# Substitutions in a minibinder against a Capnocytophaga tetratricopeptide repeat protein

The target was a tetratricopeptide repeat protein from Capnocytophaga: MRKVIVILCSLCFTFISNAQENEDIASLKENAEKGEVGAQLKLAGYYALGQGGLEQSYEKSFYWTNKAAEQGNTLAQATIGNSYFLGRGVIQSDEKAFYWAKKSAEGNNEIGQSLLATLYFLGKGVAKSNEEGIYWAKKSAEQGFPDAQYLLALCYNEGRGVKKNKQQTIYWLNKACNNPYWLNKNPSYNNSNNKACEMLKKNQVRLFISNERKNIKRNESL

The starting design was a 65-residue minibinder: MDTKTREQGVSMVLFAFFRMGITKNRSMPKQDKKIVKRFLEIYGIDSYTDEEVEEIYEEVLELIQ

This is the structural model for those sequences.
């Protein structure tokens, strides 16, 4: 259960731009070759999803994302870090996942910060450190990344890298559950936050029910 | 793998696949089954069969639609 939530905070993003059915792919490719980061990321998205008349290819998606990451784009750096961590479109490497997650996180990208926190908690590509994991999870959560907010809530619930704290647990669970983050990044995700919130509520239902039972047993009222 | 652990694995892989844009029509089975294995291992589930991976993979794709 604990490791499951940590993974979700770092691995579960897809950047899907608003694809146009009649996008001029030749022009997009030309602009990507010229080094235009927006074009590189849009082209990478089209390859990842097999859109715009392109055959789906995680390898070609990785190629163009890597071009954008090399130019300092912090979202692309987080995406490349995840690709190495999962072995998606590239040979899996924890060391390279850590390298790119760190660049993204230090560039203040909330997805990269969440991935870096996960790598520290698991000791993947870096020596395990709950202290570093909490530091980066807090930075990501404070930027409103719902997966990091949920991760942080579980850290307070279990006392992982922080002292156990029920008030902080409930606070961060509510933040994650009511978070419109994905809707603000991609309007086509309009139902995904509802599904994610419902799944997170299911995972925490025993936590809340257990707390309510303890409160009822102690007190005659809520 | 017990039923509770399997249900948690399915729920987490479902969430991951949904966010990655992996659907029944967009899945690359060899690569995406490796992703299922990776999630199980990271979960601390280190005792699983290829059949269990296949079952989780297919169940997740049916749930996504």
């Amino acid at each position: 259960m604990r490791k499951v939530i940590v993974i979700l905070c770092s691995l579960c993003f897809t950047f899907i731009s608003n694809a146009q059915e009649n996008e001029d792919i030749a022009s997009l490719k030309e602009n990507a070759e010229k080094g235009e980061v927006g074009a590189q990321l849009k082209l990478a998205g089209y390859y990842a999803l097999g859109q715009g008349g392109l055959e789906q290819s995680y390898e070609k998606s990785f190629y163009w994302t890597n071009k954008a990451a090399e130019q300092g784009n912090t979202l692309a750096q987080a995406t490349i870090g995840n690709s190495y961590f999962l072995g998606r479109g590239v040979i899996q490497s924890d060391e390279k996942a850590f390298y790119w997650a760190k660049k993204s996180a230090e560039g203040n990208n909330e997805i990269g910060q969440s991935l870096l926190a996960t790598l520290y908690f698991l000791g993947k590509g870096v020596a395990k450190s709950n202290e570093e994991g909490i530091y980066w999870a807090k930075k990501s959560a404070e930027q409103g990344f719902p997966d990091a907010q949920y991760l942080l809530a579980l850290c307070y619930n279990e006392g992982r890298g922080v002292k156990k704290n029920k008030q902080q647990t409930i606070y961060w669970l509510n933040k994650a559950c009511n978070n419109p983050y994905w809707l603000n990044k991609n309007p086509s995700y309009n139902n995904s936050n509802n599904k994610a919130c419902e799944m997170l509520k299911k995972n925490q239902v025993r936590l809340f029910i257990s707390n309510e039972r303890k409160n009822i047993k102690r007190n005659e009222s809520l | 793998m017990d039923t509770k652990t399997r249900e948690q694995g399915v729920s987490m892989v479902l969430f991951a696949f949904f966010r990655m844009g992996i659907t029944k029509n967009r899945s690359m089975p060899k690569q995406d089954k490796k992703i299922v294995k990776r999630f199980l291992e990271i979960y601390g589930i280190d005792s699983y069969t290829d059949e269990e991976v296949e079952e989780i993979y297919e169940e997740v794709l049916e749930l996504i639609q």

The site combined the target's hydrophobic N-terminal stretch, from V4 to T14, with residues farther along its chain: Q56 and Y58, a patch running from F85 to D94, and a group including D147, W182, Y189 and K195. Every structure and every effect on binding described here came from computation rather than experiment. Each variant was built on and compared with the baseline, the best design up to that point, and its substitutions were kept only if it ranked higher.

1. The first substitution was F to E at position 18, in the binder's first helix. The starting design could not be placed reliably on the target, so F18 had no assignable partners. The variant ranked far higher and became the baseline. E18 made no consistent target contact, so the benefit was probably indirect: a glutamate may suit a solvent-facing position better than a hydrophobic ring does.

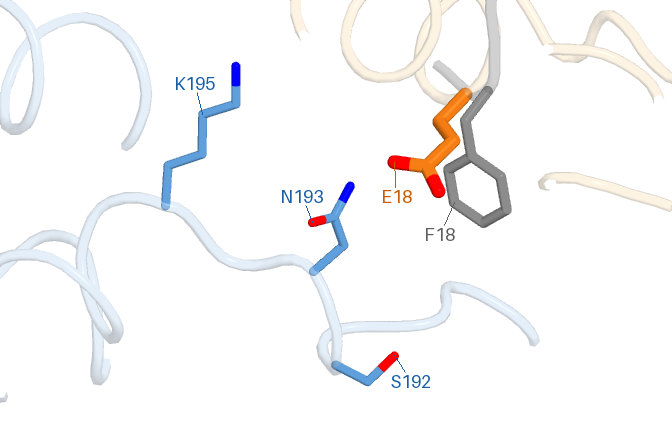
F to E at position 18, with the old side chain in gray, the new one in orange, and target S192, N193 and K195 in blue. Only one of the repeated predictions is pictured each time, with dashes for its possible hydrogen bonds; only those that persist from model to model count as bonds in the text.

2. This variant paired M to D at position 28 with K to R at position 30. M28, in a binder loop, had rested against target Q56, S57 and Y58, while K30, in the second helix, had no regular partner. The pair was expected to reduce affinity sharply. D28 only grazed target Q56 and Y58, and R30 stayed unengaged. Binder Q31 traded target E59 for R88 and G89, and hydrogen bonds to target Q56 and Y58 disappeared. Replacing methionine with a short, charged group may have unseated the loop, though neither substitution was tested alone.

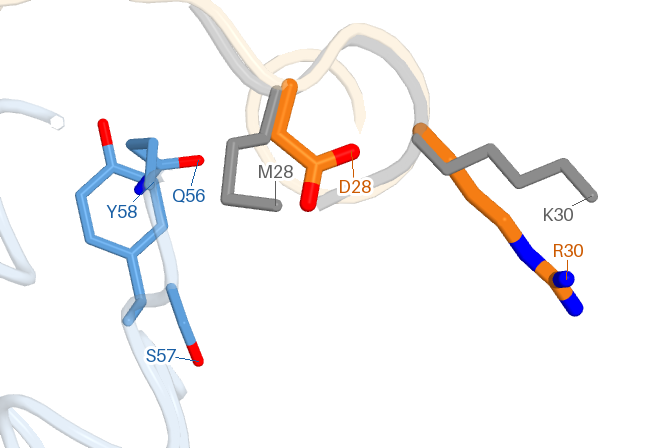
M to D at position 28 and K to R at position 30, with target Q56, S57 and Y58.

3. In the second helix, F to I at position 39 replaced a ring that lay against target L86. The result ranked far lower. The binder shifted, I39 met target F208 instead, and binder M28 lost touch with target S57. In this background, the smaller, branched side chain apparently did not support the earlier seating.

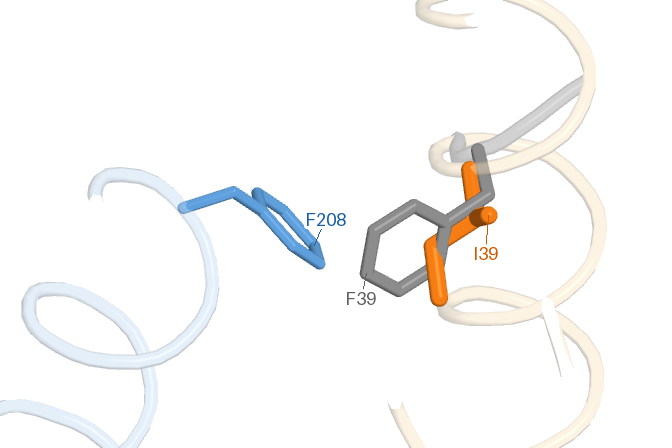
F to I at position 39 beside target F208, with the old binder laid onto the new pose.

4. Next came R to F at position 19 and R to N at position 26. R19, in the first helix, had formed a salt bridge with target D147, leaned on W182 and hydrogen-bonded to Y189. R26, in the loop, had bonded to target Q56 through its backbone. The variant ranked far lower, and no dependable binding mode emerged. Phenylalanine can make neither of R19's polar interactions, a plausible cause, although the two effects were not separated.

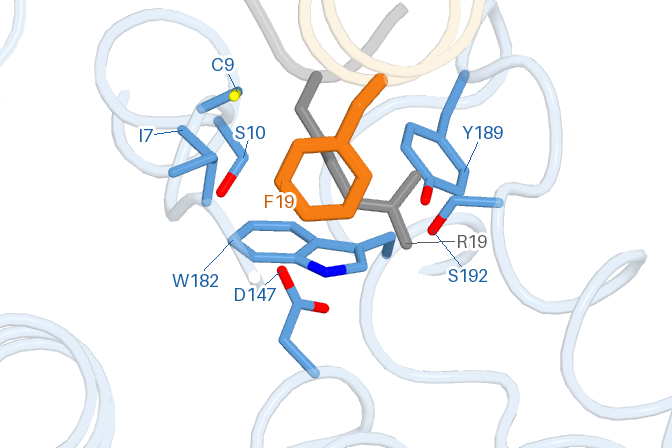
R to F at position 19, with target residues including D147, W182 and Y189.

5. D to P at position 32 altered a second-helix residue that both touched and hydrogen-bonded to target Y58. This was expected to reduce affinity greatly, and the binder's placement became uncertain. Proline lacks the carboxylate and also the backbone NH used in helical hydrogen bonding, so it probably cost the bond to Y58 and may have distorted the helix.

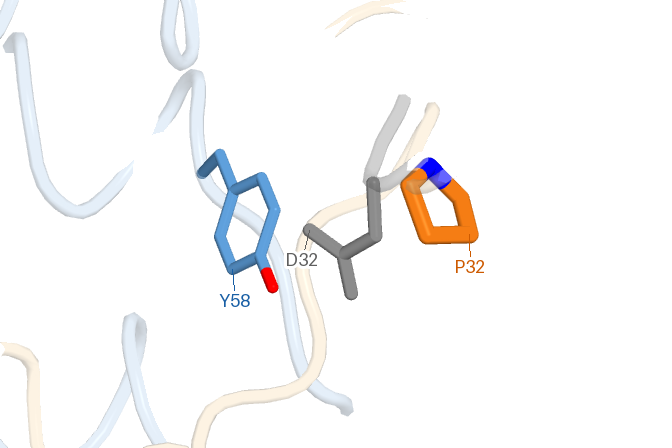
D to P at position 32 beside target Y58, with the variant laid onto the earlier design's pose.

6. Two second-helix residues changed together, R to K at position 38 and I to N at position 42. R38 had hydrogen-bonded to the backbone of target F85, lain along L86 and Q92, and formed a salt bridge with D94, despite the positive charge of target K124 nearby. I42 had sat against target F85. The combination ranked far lower and gave no reliable complex. Either substitution could have been responsible: lysine keeps the charge but lacks arginine's reach and hydrogen-bonding geometry, while asparagine is a poor partner for a hydrophobic surface.

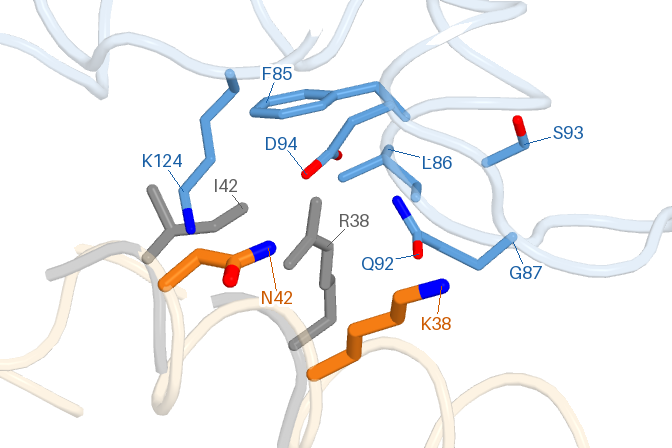
R to K at position 38 and I to N at position 42, laid onto the earlier design's pose, with target residues including F85, L86, Q92 and D94.

7. M to L at position 12 was combined with Y to K at position 43. Both old contacts were faint, M12 in the first helix brushing target K195 and Y43 in the second brushing target K3. The variant ranked far below the baseline. L12 now met target L8, and K43 met target I5. Binder R19 settled against target Y189, while binder M28 left target S57. These contacts did not explain so large a drop.

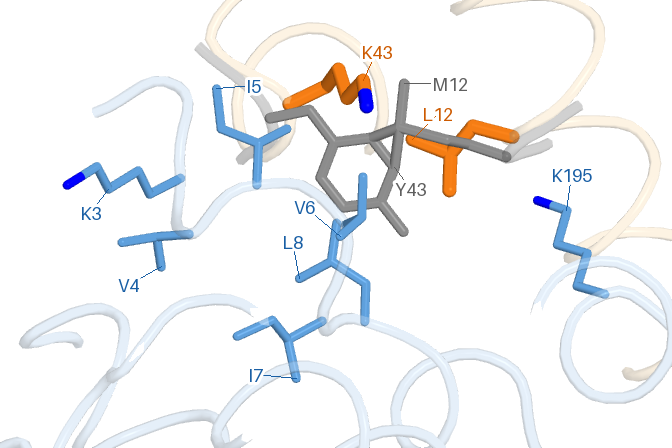
Y to K at position 43 and M to L at position 12, with target K3 through L8 and K195.

8. This variant carried Q to W at position 8, in the first helix, and G to Y at position 44, in the loop after the second. Q8 had just reached target M1, and G44 target K3. Together the substitutions were expected to reduce affinity substantially, and the model offered no trustworthy placement. The two bulky rings may have crowded the target's N-terminus, or the loop may have needed backbone angles that favor glycine.

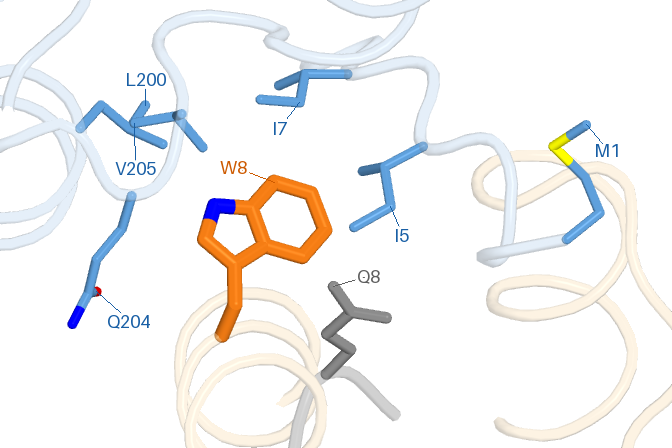
Q to W at position 8, with target M1, I5, I7, L200, Q204 and V205.

9. R to N at position 26 returned, now with E to D at position 52. R26 had its backbone bond to target Q56, and E52, in the third helix, had no lasting target contact. The variant ranked higher, and both substitutions entered the baseline. N26 kept the backbone bond, and D52 remained unengaged. Binder M28 lost target S57, and binder Q31 lost its bond to target E59, so the contacts did not account for the gain. The tolerance of N26 did suggest that position 19 had been the trouble in variant 4.

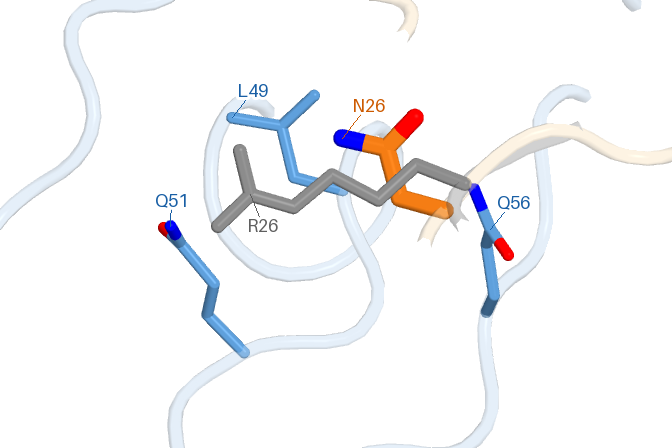
R to N at position 26, with target L49, Q51 and Q56.

10. D to E at position 32 added one methylene to the side chain that touched and hydrogen-bonded to target Y58. It ranked far lower. E32 nevertheless retained both interactions, binder Q31 regained its bond to target E59, and binder Y43 reached target I7. The contacts left the loss unexplained, but alongside the proline result it suggested a preference for aspartate's particular geometry.

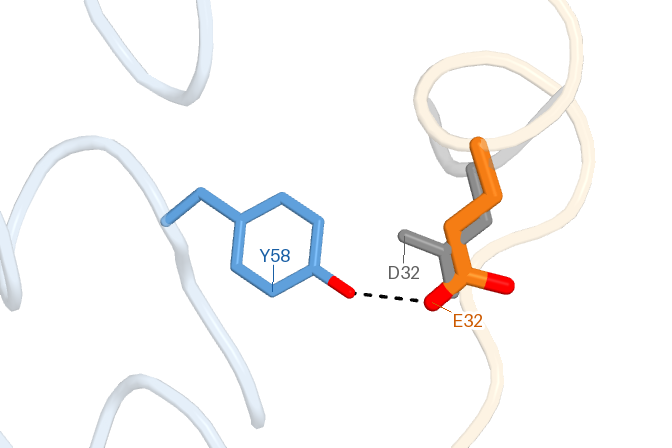
D to E at position 32, with target Y58.

11. In the first helix, F to L at position 15 accompanied R to I at position 19. F15 had rested on target D147, and R19 had engaged target D147, W182 and Y189. The expected effect was a large reduction in affinity, with no well-defined complex. Again a hydrophobic residue at position 19 could not supply the salt bridge, which seemed the likeliest cause, though L15 may have contributed.

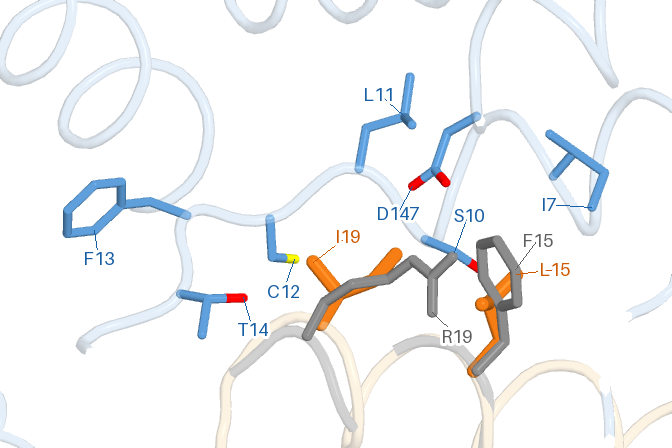
R to I at position 19 and F to L at position 15, laid onto the earlier design's pose, with target I7, S10 through T14 and D147.

12. R to Q at position 19 put a neutral, polar side chain in place of the one contacting target D147, W182 and Y189. This variant ranked far lower. The binder moved, and Q19 only skimmed target L8, S10, F13, D147 and Y189. Binder M20 gained target L86, but binder F15 and D32 lost their packing against target D147 and Y58, respectively. With position 19 isolated, polarity alone appeared insufficient, and arginine's charge and length probably both mattered.

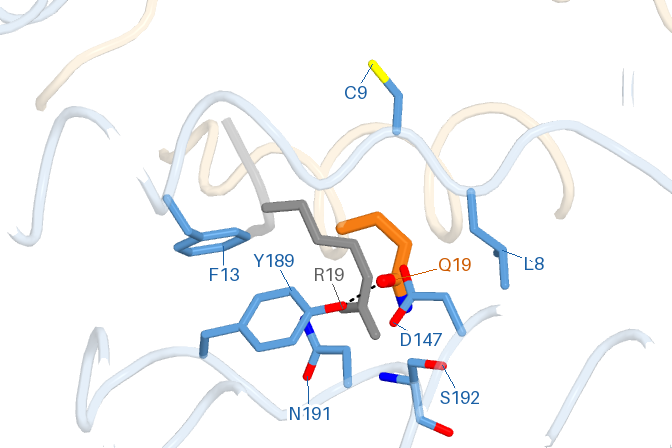
R to Q at position 19, with target residues including L8, F13, D147 and Y189.

13. S to G at position 11 changed a first-helix residue that hydrogen-bonded to target K195. The substitution was expected to reduce affinity. G11 had no persistent partner, although the backbone of binder E18 gained a bond to target Y189 and binder R19 met target S10. The lost bond and glycine's low helix propensity were both reasonable explanations.

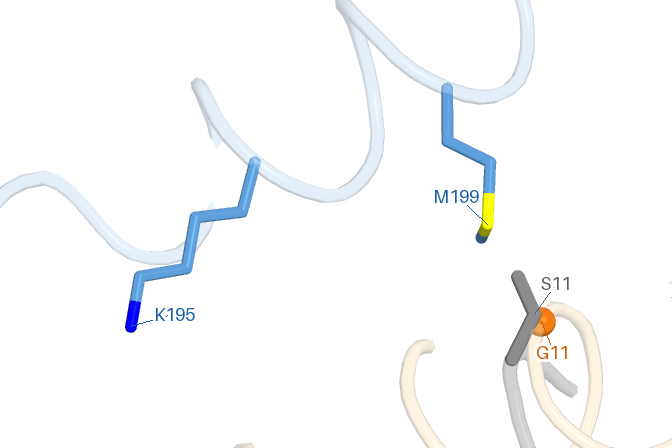
S to G at position 11, with target K195 and M199.

14. A to R at position 16 introduced a long, charged side chain where the first helix had made no stable target contact. It ranked lower. R16 made only glancing contact with target D147, the binder shifted, and its M20 picked up target L86. With R19 already paired to target D147, a second arginine one turn away may have added mostly crowding and repulsion.

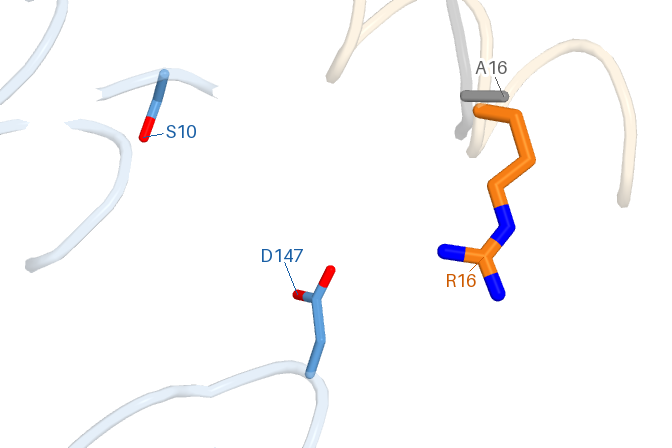
A to R at position 16, with target S10 and D147.

15. M to L at position 20 replaced a first-helix side chain nestled against target C12 and R88. The ranking was essentially unchanged, and the baseline kept methionine. L20 lay against target L86 and R88, with a backbone hydrogen bond to the latter. One medium-sized hydrophobic residue seemed able to stand in for the other.

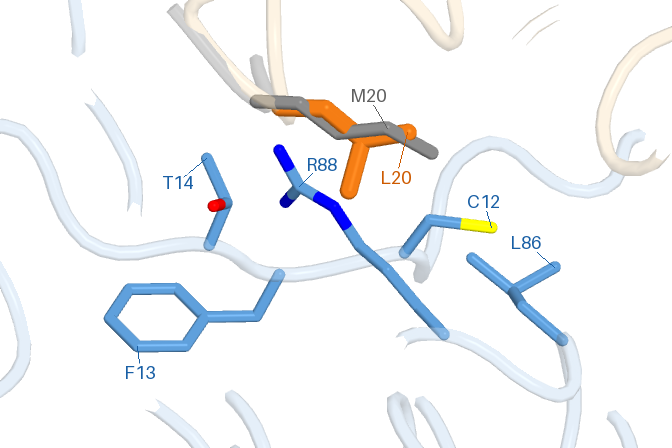
M to L at position 20, with target C12, F13, T14, L86 and R88.

16. M to A at position 12 came with M to N at position 28. M12 had lightly touched target V6, and M28 had covered target Q56 and Y58. The pair ranked far lower. A12 brushed target K195, while N28 hydrogen-bonded to target Q56 and still met Y58. Binder N26 gained target L49 but lost its backbone bond to Q56, binder Q31 bonded to target E59 and G89, and binder D32 lost its packing against target Y58. As in variant 2, a polar residue at position 28 may have disturbed its neighbors, though A12 could not be excluded.

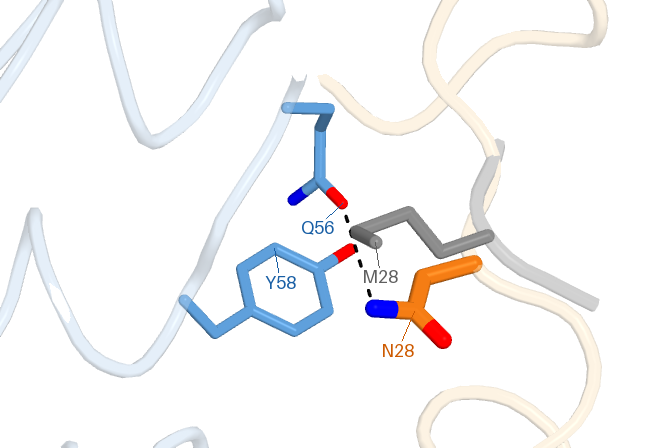
M to N at position 28, with target Q56 and Y58.

17. L to E at position 14, in the first helix, was paired with F to I at position 39. L14 had contacted target N193, and F39 target L86. The combination was expected to enhance affinity and became the baseline. E14 had no regular partner, and I39 only grazed target L86. Binder F15 moved from target D147 to L8, and binder Y43 gained target I7, so better hydrophobic packing on the N-terminal stretch may have helped. I39 alone had ranked far lower in variant 3, suggesting that its effect depended on, or was outweighed by, E14 or the intervening substitutions.

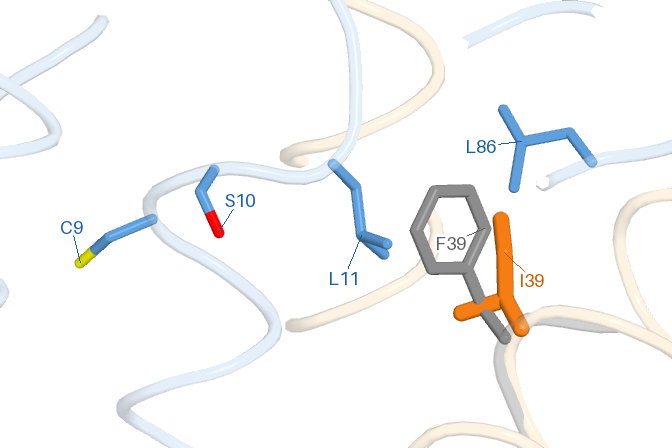
F to I at position 39, with target C9, S10, L11 and L86.

18. E to M at position 18 was combined with R to Q at position 38. E18 had by now made light contact with target Y189 and N190, and R38 still engaged target F85, L86, Q92 and D94. The variant ranked far lower and could not be positioned with confidence. Glutamine cannot form R38's salt bridge, and methionine made position 18 hydrophobic again, as in the starting design. Either might have sufficed.

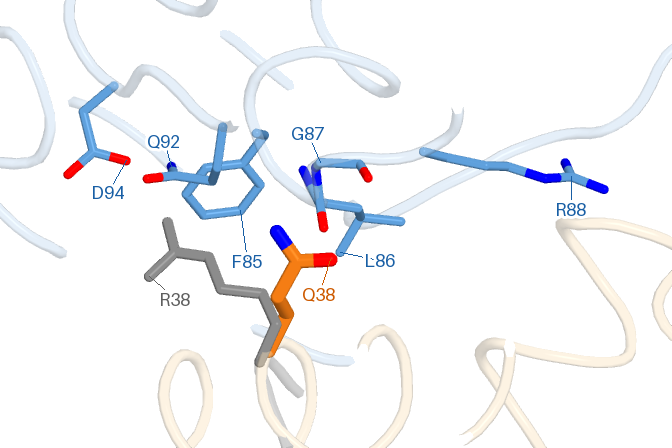
R to Q at position 38, laid onto the earlier design's pose, with target residues including F85, L86, Q92 and D94.

The best design was variant 17, which carried E14, E18, N26, I39 and D52, ranked far higher than the start and had a confidently predicted interface: MDTKTREQGVSMVEFAFERMGITKNNSMPKQDKKIVKRILEIYGIDSYTDEDVEEIYEEVLELIQ

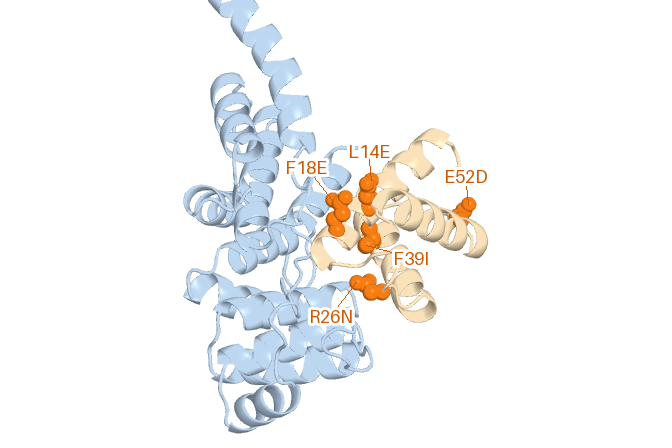
The whole final complex, with the target in pale blue, the binder in pale orange and the side chains that differ from the start as orange spheres.

Overall, the predictions favored a binder with two arginine anchors. R19 paired with target D147 and lay against C12 and W182, while R38 paired with target D94 and bonded to the backbone of F85. Every variant replacing either ranked far lower, although only position 19 was changed alone. Two smaller polar residues were also preferred: aspartate at position 32 for target Y58, where even glutamate fared badly, and serine at position 11 for target K195.

Around these, the models favored hydrophobic packing. Binder M12, F15, I42 and Y43 together covered target V4, I7, L8 and L11, and binder I35 rested on target R88. Position 20 accepted methionine or leucine beside target L86 and R88, and position 28 appeared to prefer methionine against target Q56 and Y58. At the margins, the favored design had glutamate at position 18 and, on less direct evidence, at position 14. The predictions argued against glycine at position 11, arginine at 16, proline at 32 and isoleucine at 39 without its accompanying substitutions. On paired evidence only, they also disfavored short polar residues at position 28, lysine at 43, and bulky aromatics at 8 and 44.